We start with a minibinder of 90 residues and its target, a VOC domain-containing protein.

Here is the target: MADASGAVESQDTVRSAGPWPRGIGAVTLFVEDLTTTKDFYEAVFGLPLIFEDDVSAVFKFENTLINLLNVSEAPELIRPAAVASADSGARMQFTIEVDDVDAMCAELSRRGVELLNGPMDRPWGIRTACFRDPAGNIWEIAH

And here is the starting design: SLTEYEISQELMQIMKDAWASASPEEREEFVRILRNVARDPYDREAVDELIEFLRDQMPGRMEDEVADFMRNQGLILQPLVWMFLYREVR

Predicted structure:
Amino acid sequence: MADASGAVESQDTVRSAGPWPRGIGAVTLFVEDLTTTKDFYEAVFGLPLIFEDDVSAVFKFENTLINLLNVSEAPELIRPAAVASADSGARMQFTIEVDDVDAMCAELSRRGVELLNGPMDRPWGIRTACFRDPAGNIWEIAH
Amino acid sequence: SLTEYEISQELMQIMKDAWASASPEEREEFVRILRNVARDPYDREAVDELIEFLRDQMPGRMEDEVADFMRNQGLILQPLVWMFLYREVR
């Protein structure tokens, strides 16, 4: 079962010592509305789009690819597992470290993003805010 | 020069056209080469073998900038090869 999630990233100067030497190369997000979600990722993250076709759009963070894949393609990749419905709640959250959470929240507001929570100081010593993408994925910014 | 997006689109199209024009024997060789790159896109010999195969199969189509991208961008190359195998070859 091949997808983008097994790629190895070498742009960081630190190498892993274990059997997983380069970390997560890519994450595939199953999306119901590829066009809307792609537009969100372009407008909100401003990341380079490095590939697209009729069922996928791939964006590049510095060391990790985000593959937005139309949910129609998921059975071939993950059977016998199924993709949960978009309204099943959250099982995961992505965190992006940013220089200034409050400044980024202001920028997200200008880009039309409504925060799920924050900005706030967490009792474990960081400042965070969260938002959802159109597919229901949770993104946290932190510093 | 070409953006990463333009190169990735061009590379995928070159692979599709190479697959479409390949004999059954050439397709078997292509799959072997593609699987080696999918397993380790940082293996220089594997990536060079893919570059050479594509240049032989599609003369004049692969610019040096695309080949250089393949050698230097394993993070992007690997999922492109996986997507090609998944979509076109299975």

Every structure and binding outcome we will discuss is computed, and none has been measured.

The binder lays helices 1 and 5 across the target's strands. At the center is the target's Phe51, surrounded by binder residues Tyr5, Ser8, Gln9, Met12, Leu80 and Met83. Early in helix 5, Leu75 and Pro79 rest on the target's Leu65. At the far end, the binder's Tyr86, Arg87 and Arg90 meet an acidic region of the target formed by Asp53, Glu73 and Glu76.

Each variant is made from the best design so far, the incumbent, and compared with it. Changes are always in the binder.

## Variant 1: W82R+M83Y+Y86W

Trp82 has no steady contact with the target, Met83 touches target Phe51, and Tyr86 hydrogen bonds to target Glu73 while lying against Glu76 and Leu77. The predicted effect is positive, and all three changes pass into the new incumbent.

Tyr83 keeps target Phe51, reaches Ser56 and hydrogen bonds to Asp53. Trp86 covers target Leu69, Glu73, Glu76 and Leu77, with a hydrogen bond to Glu76. Arg82 finds no steady partner, binder Arg87 switches from target Asp53 to Glu73, and binder Ser8 loses its contact with Phe51. The larger aromatics probably help by combining coverage with hydrogen bonding, though we cannot divide the credit.

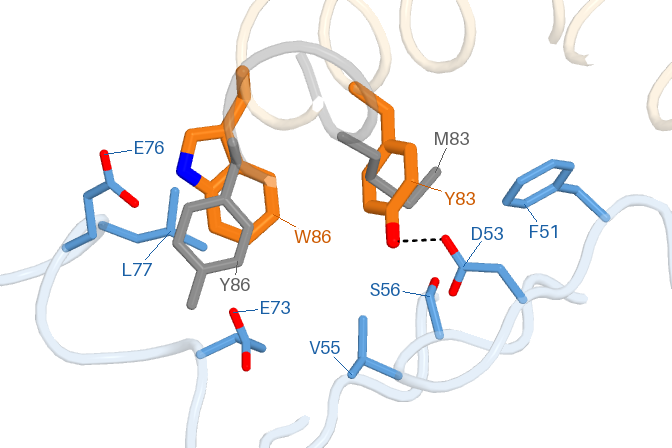
Y86W and M83Y near target Phe51, Asp53, Glu73 and Glu76, with old side chains gray, new ones orange and target residues blue. The close-ups each come from a single predicted structure, whose polar contacts are dashed; the text counts only contacts that most of the models share.

## Variant 2: Q9N+D40Q+Y83H

Gln9 touches target Phe51 and hydrogen bonds to the backbone of Glu52. Asp40, in a loop, pairs with target Arg15, and Tyr83 spans target Phe51, Asp53 and Ser56. Predicted binding is weaker.

The variant cannot be placed reliably, so we have no new contacts to read. Asparagine and histidine can still hydrogen bond, but may be too short to reach the same partners.

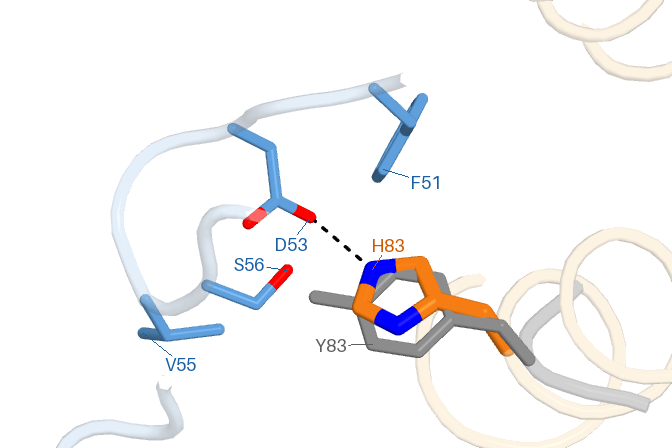
Y83H beside target Phe51, Asp53, Val55 and Ser56.

## Variant 3: M12R+D40N

Met12 in helix 1 leans on target Phe51, while Asp40 makes its salt bridge to target Arg15. This pair is strongly disfavored by the calculation.

No dependable complex emerges. One plausible cost is putting charged arginine where methionine offered the aromatic ring a nonpolar surface.

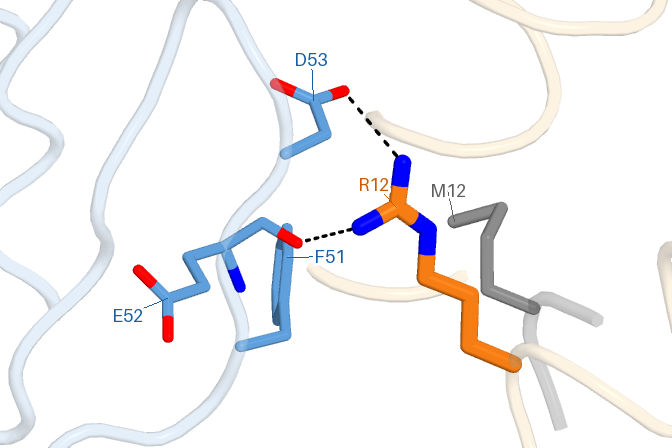
M12R with target Phe51, Glu52 and Asp53.

## Variant 4: D40Y+R90K

Now consider two salt bridges made from binder loops, Asp40 to target Arg15 and Arg90 to target Glu76. Predicted binding is about the same, and the incumbent stays.

Neither Tyr40 nor Lys90 holds a steady contact. Both bridges can apparently be spared, perhaps because water competes well for charges at the edge of an interface.

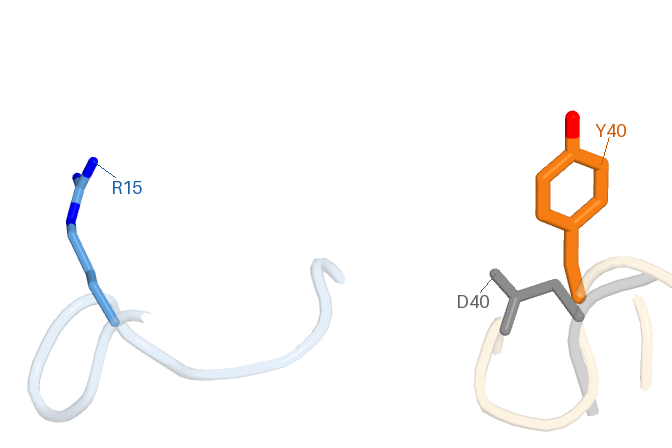
D40Y and the target's Arg15.

## Variant 5: L75M+W86R+R90K

Leu75 sits against target Gly25, Asn63 and Leu65. Trp86 covers target Leu69, Glu73, Glu76 and Leu77, and Arg90 pairs with that same Glu76. The predicted effect is roughly neutral, so these changes are not kept.

Met75 touches target Asn63, Thr64 and Leu65. Arg86 forms salt bridges to target Glu73 and Glu76 and still touches Leu77. Lys90 has no lasting partner, while binder Arg87 gains a bridge to target Asp54. On this acidic patch, charge pairing may make up for lost aromatic surface.

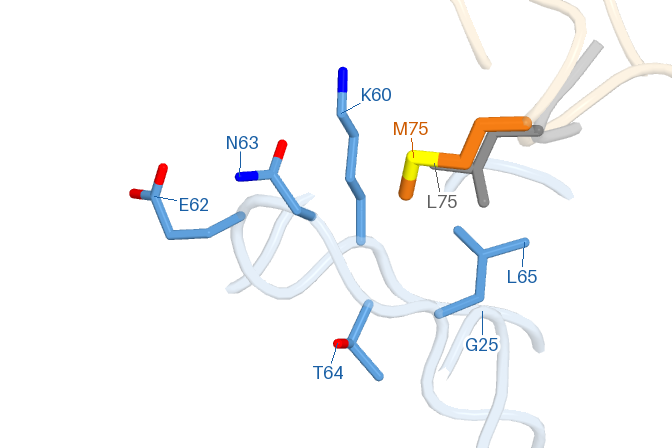
L75M near target Gly25, Asn63, Thr64 and Leu65.

## Variant 6: S8Q+Y83Q+W86Y

Ser8 hydrogen bonds to the backbone of target Ile50, Tyr83 to target Asp53, and Trp86 to target Glu76. Here predicted binding is much weaker.

How the variant sits is uncertain. Tyrosine at 86 was compatible with the starting interface, so suspicion falls more on the glutamines, which could crowd position 8 and leave 83 without a ring.

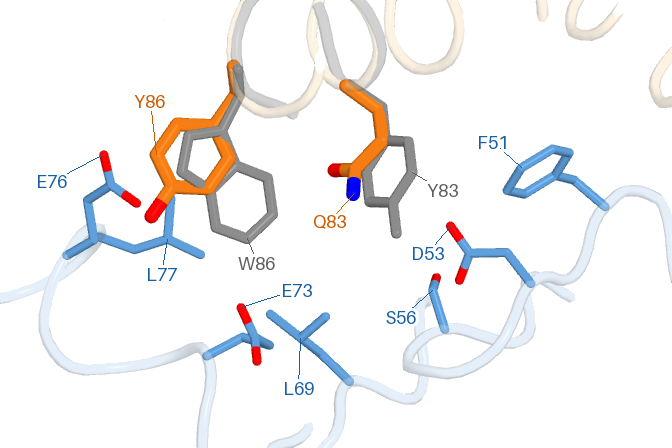
W86Y and Y83Q laid onto the incumbent's pose, near target Phe51, Asp53, Glu73 and Glu76.

## Variant 7: E4K+Y83R

Glu4 in helix 1 forms a salt bridge with target Lys60, and Tyr83 lies between target Phe51 and Asp53. The calculation strongly disfavors the combination.

Without a trustworthy structure, we can only reason from chemistry. Lys4 would face another positive charge, and Arg83, though it might pair with Asp53, may be a poor neighbor for Phe51.

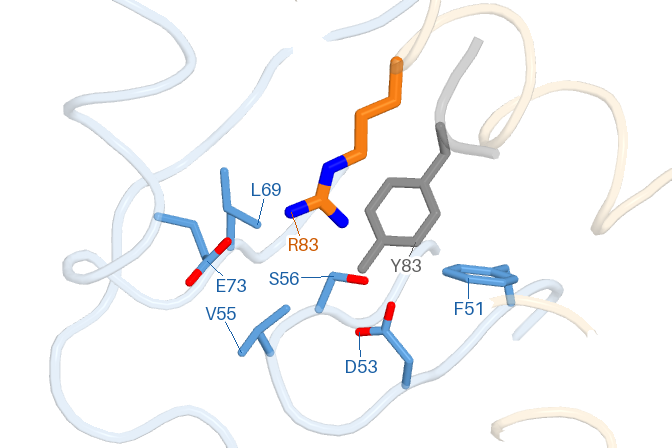
Y83R among target Phe51, Asp53, Ser56 and Glu73.

## Variant 8: E4D+M12E

Both positions are in helix 1, where Glu4 meets target Lys60 and Met12 meets target Phe51. The predicted effect is large and negative.

The binder's placement is unresolved. Aspartate keeps the charge but has less reach, and glutamate at 12 would probably have to shed water beside a nonpolar ring. Charges of both signs at 12 have now accompanied large losses, though neither came alone.

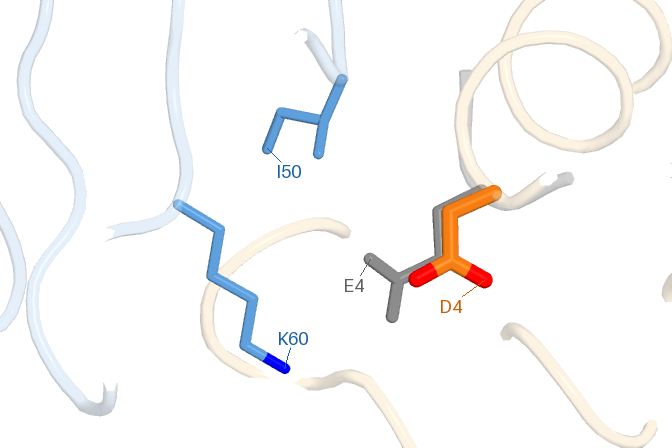
E4D beside target Ile50 and Lys60.

## Variant 9: E4D+L75Q+I76L

Along with Glu4, the partner of target Lys60, we have Leu75 on target Gly25, Asn63 and Leu65, and Ile76 on target Ile50. Predicted binding comes out far weaker.

There are no reliable contacts to explain it. Glutamine makes a hydrophobic contact polar, leucine reshapes its neighbor, and aspartate shortens the acid, so any of them could contribute.

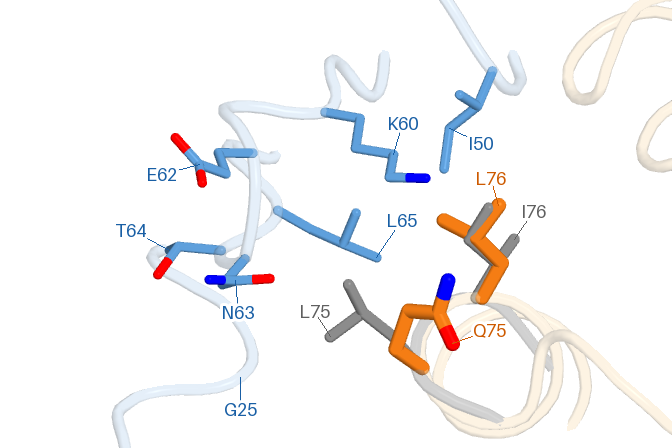
L75Q and I76L superimposed on the incumbent's pose, with target Gly25, Ile50, Asn63 and Leu65.

## Variant 10: D40E+Y83N+R87H

Asp40 and Arg87 pair with target Arg15 and Glu73 respectively, while Tyr83 covers target Phe51, Asp53 and Ser56. This variant is heavily disfavored by the calculation.

It settles into no clear arrangement. Since Asp40 seemed dispensable earlier, the likelier costs are the small asparagine at 83 and a mostly neutral histidine facing an acid.

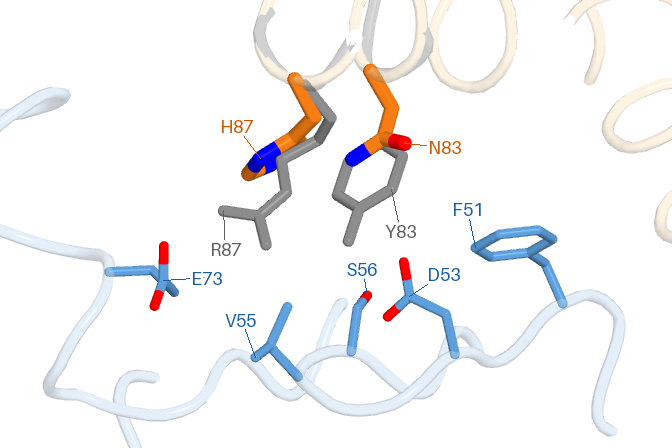
Y83N and R87H placed on the incumbent's pose, near target Phe51, Asp53 and Glu73.

## Variant 11: Q9I+L75W+R87F

Gln9 bonds to the backbone of target Glu52, Leu75 lies by target Asn63 and Leu65, and Arg87 pairs with target Glu73. The predicted effect is negative.

The bound geometry is in doubt. Still, the isoleucine side chain cannot hydrogen bond, phenylalanine cannot form a salt bridge, and tryptophan may be too bulky at 75.

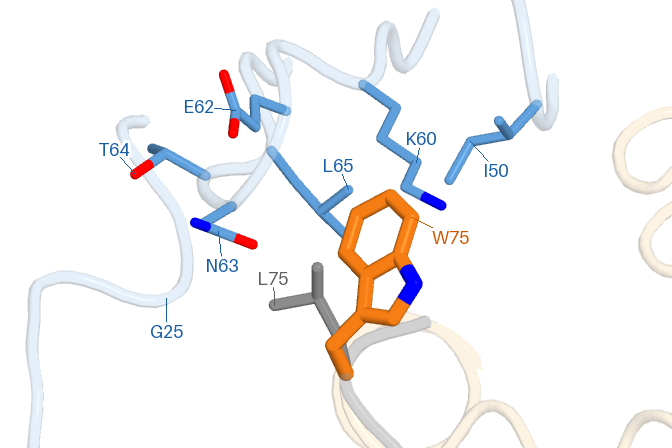
L75W overlaid on the incumbent's pose, with target Gly25, Asn63, Thr64 and Leu65.

## Variant 12: S8F+L80W

Ser8 bonds to the target backbone at Ile50, and Leu80 in helix 5 touches the adjacent Phe51. With these changes, predicted binding is much weaker.

No convincing fit is found. Both side chains grow in an already occupied center, so crowding seems likely, on top of losing the serine hydroxyl.

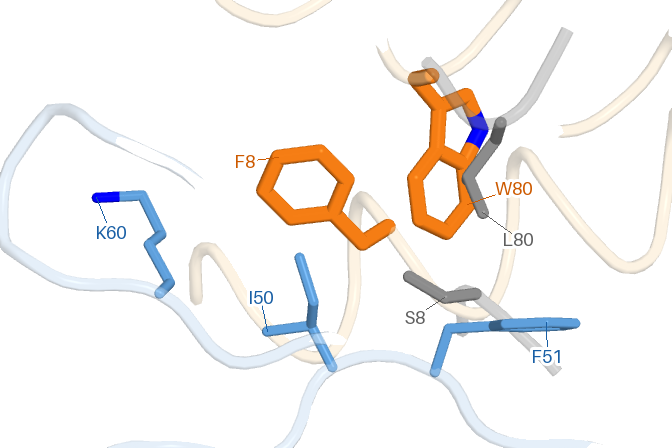
L80W and S8F around target Ile50, Phe51 and Lys60.

## Variant 13: Y83V+W86I+R87M

Tyr83, Trp86 and Arg87 make polar contacts with target Asp53, Glu76 and Glu73 respectively. The effect of replacing them is predicted to be strongly negative.

We get no reliable view of the interface. None of these nonpolar replacements can donate a side-chain hydrogen bond to the acids, and beta-branched valine and isoleucine may also suit the helix less well.

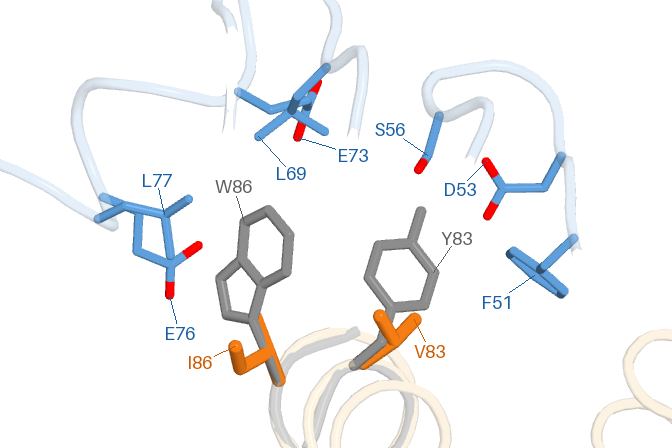
Y83V and W86I set on the incumbent's pose, near target Phe51, Asp53, Glu76 and Leu77.

## Variant 14: E4Q+Q9H

Back in helix 1, Glu4 pairs with target Lys60, and Gln9 contacts target Phe51 and the Glu52 backbone. The calculation disfavors this variant by a wide margin.

Its position on the target is undetermined. Both replacements are polar, which suggests that polarity alone is insufficient: the charge at 4, the geometry at 9, or both may matter.

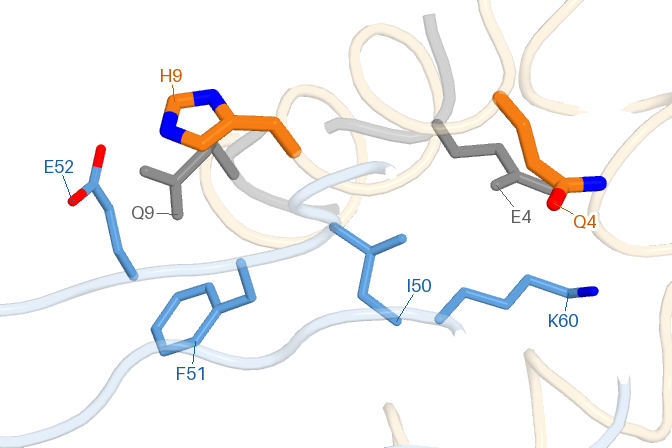
Q9H and E4Q with target Ile50, Phe51, Glu52 and Lys60.

## Variant 15: Q9F+D40L+L75K

Gln9 meets target Phe51 and Glu52, Asp40 meets target Arg15, and Leu75 meets target Gly25, Asn63 and Leu65. Predicted binding is far weaker than the incumbent's.

The modelled complex is too uncertain to interpret. Phenylalanine would forfeit the hydrogen bond to the target backbone, and lysine might bring a charge against Leu65.

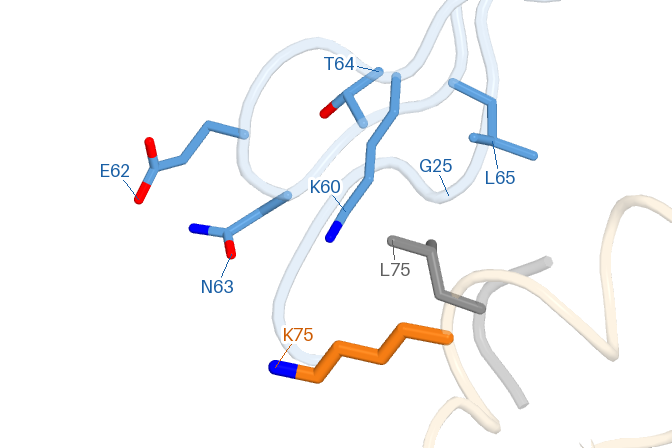
L75K near target Gly25, Lys60, Asn63 and Leu65.

## Variant 16: P79F+R90K

Pro79 in helix 5 touches only target Leu65, and Arg90 pairs with target Glu76. Predicted binding is much stronger, and this variant becomes the incumbent.

Phe79 keeps target Leu65 and extends to Val58 and Asn67, while Lys90 maintains the bridge to Glu76. Binder Leu75 adds target Thr64, and Trp86 stops packing against target Glu76 but retains the hydrogen bond. The new ring probably fills space over the strands that proline left open, and removing proline may also steady the helix. R90K appeared in two neutral variants, which points toward P79F, although that change was never made alone.

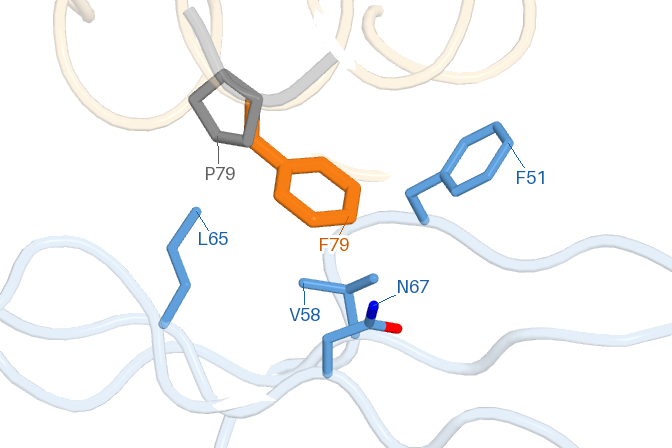
P79F with target Phe51, Val58, Leu65 and Asn67.

## The resulting design and what the target wants

The best design overall is variant 16, carrying P79F+W82R+M83Y+Y86W+R90K relative to the start. Its predicted binding is far stronger than the starting design's, and its interface is modelled with confidence.

Its sequence is: SLTEYEISQELMQIMKDAWASASPEEREEFVRILRNVARDPYDREAVDELIEFLRDQMPGRMEDEVADFMRNQGLILQFLVRYFLWREVK

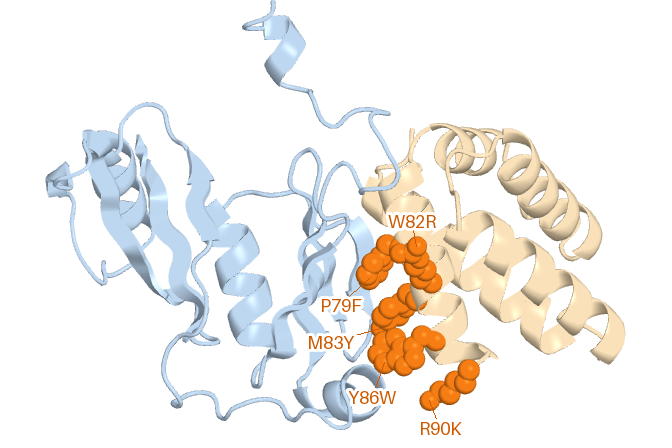
The whole final complex, with the target pale blue, the binder pale orange and side chains that differ from the start as orange spheres.

So what does this target want? Changes always came in groups, so our reading of each position is an inference. The predictions favor a fitted, largely hydrophobic cover for the target's strands: binder Tyr5, Met12 and Leu80 around target Phe51, Ile76 on target Ile50, leucine or perhaps methionine at 75, and phenylalanine at 79 reaching target Val58, Leu65 and Asn67.

Around that cover, they favor specific polar partners. Binder Ser8 and Gln9 hold the target backbone, Glu4 faces target Lys60, and Tyr83 links target Phe51 to Asp53. Toward target Glu73 and Glu76, they favor a large hydrogen bond donor at 86, tryptophan or possibly arginine, with arginine at 87. Binder positions 40 and 90 look more forgiving.

The predictions argue against charge at 12, strongly polar side chains at 75, extra bulk at 8 and 80, giving up Glu4, Gln9 or Tyr83, and presenting only nonpolar side chains to the target's acidic region.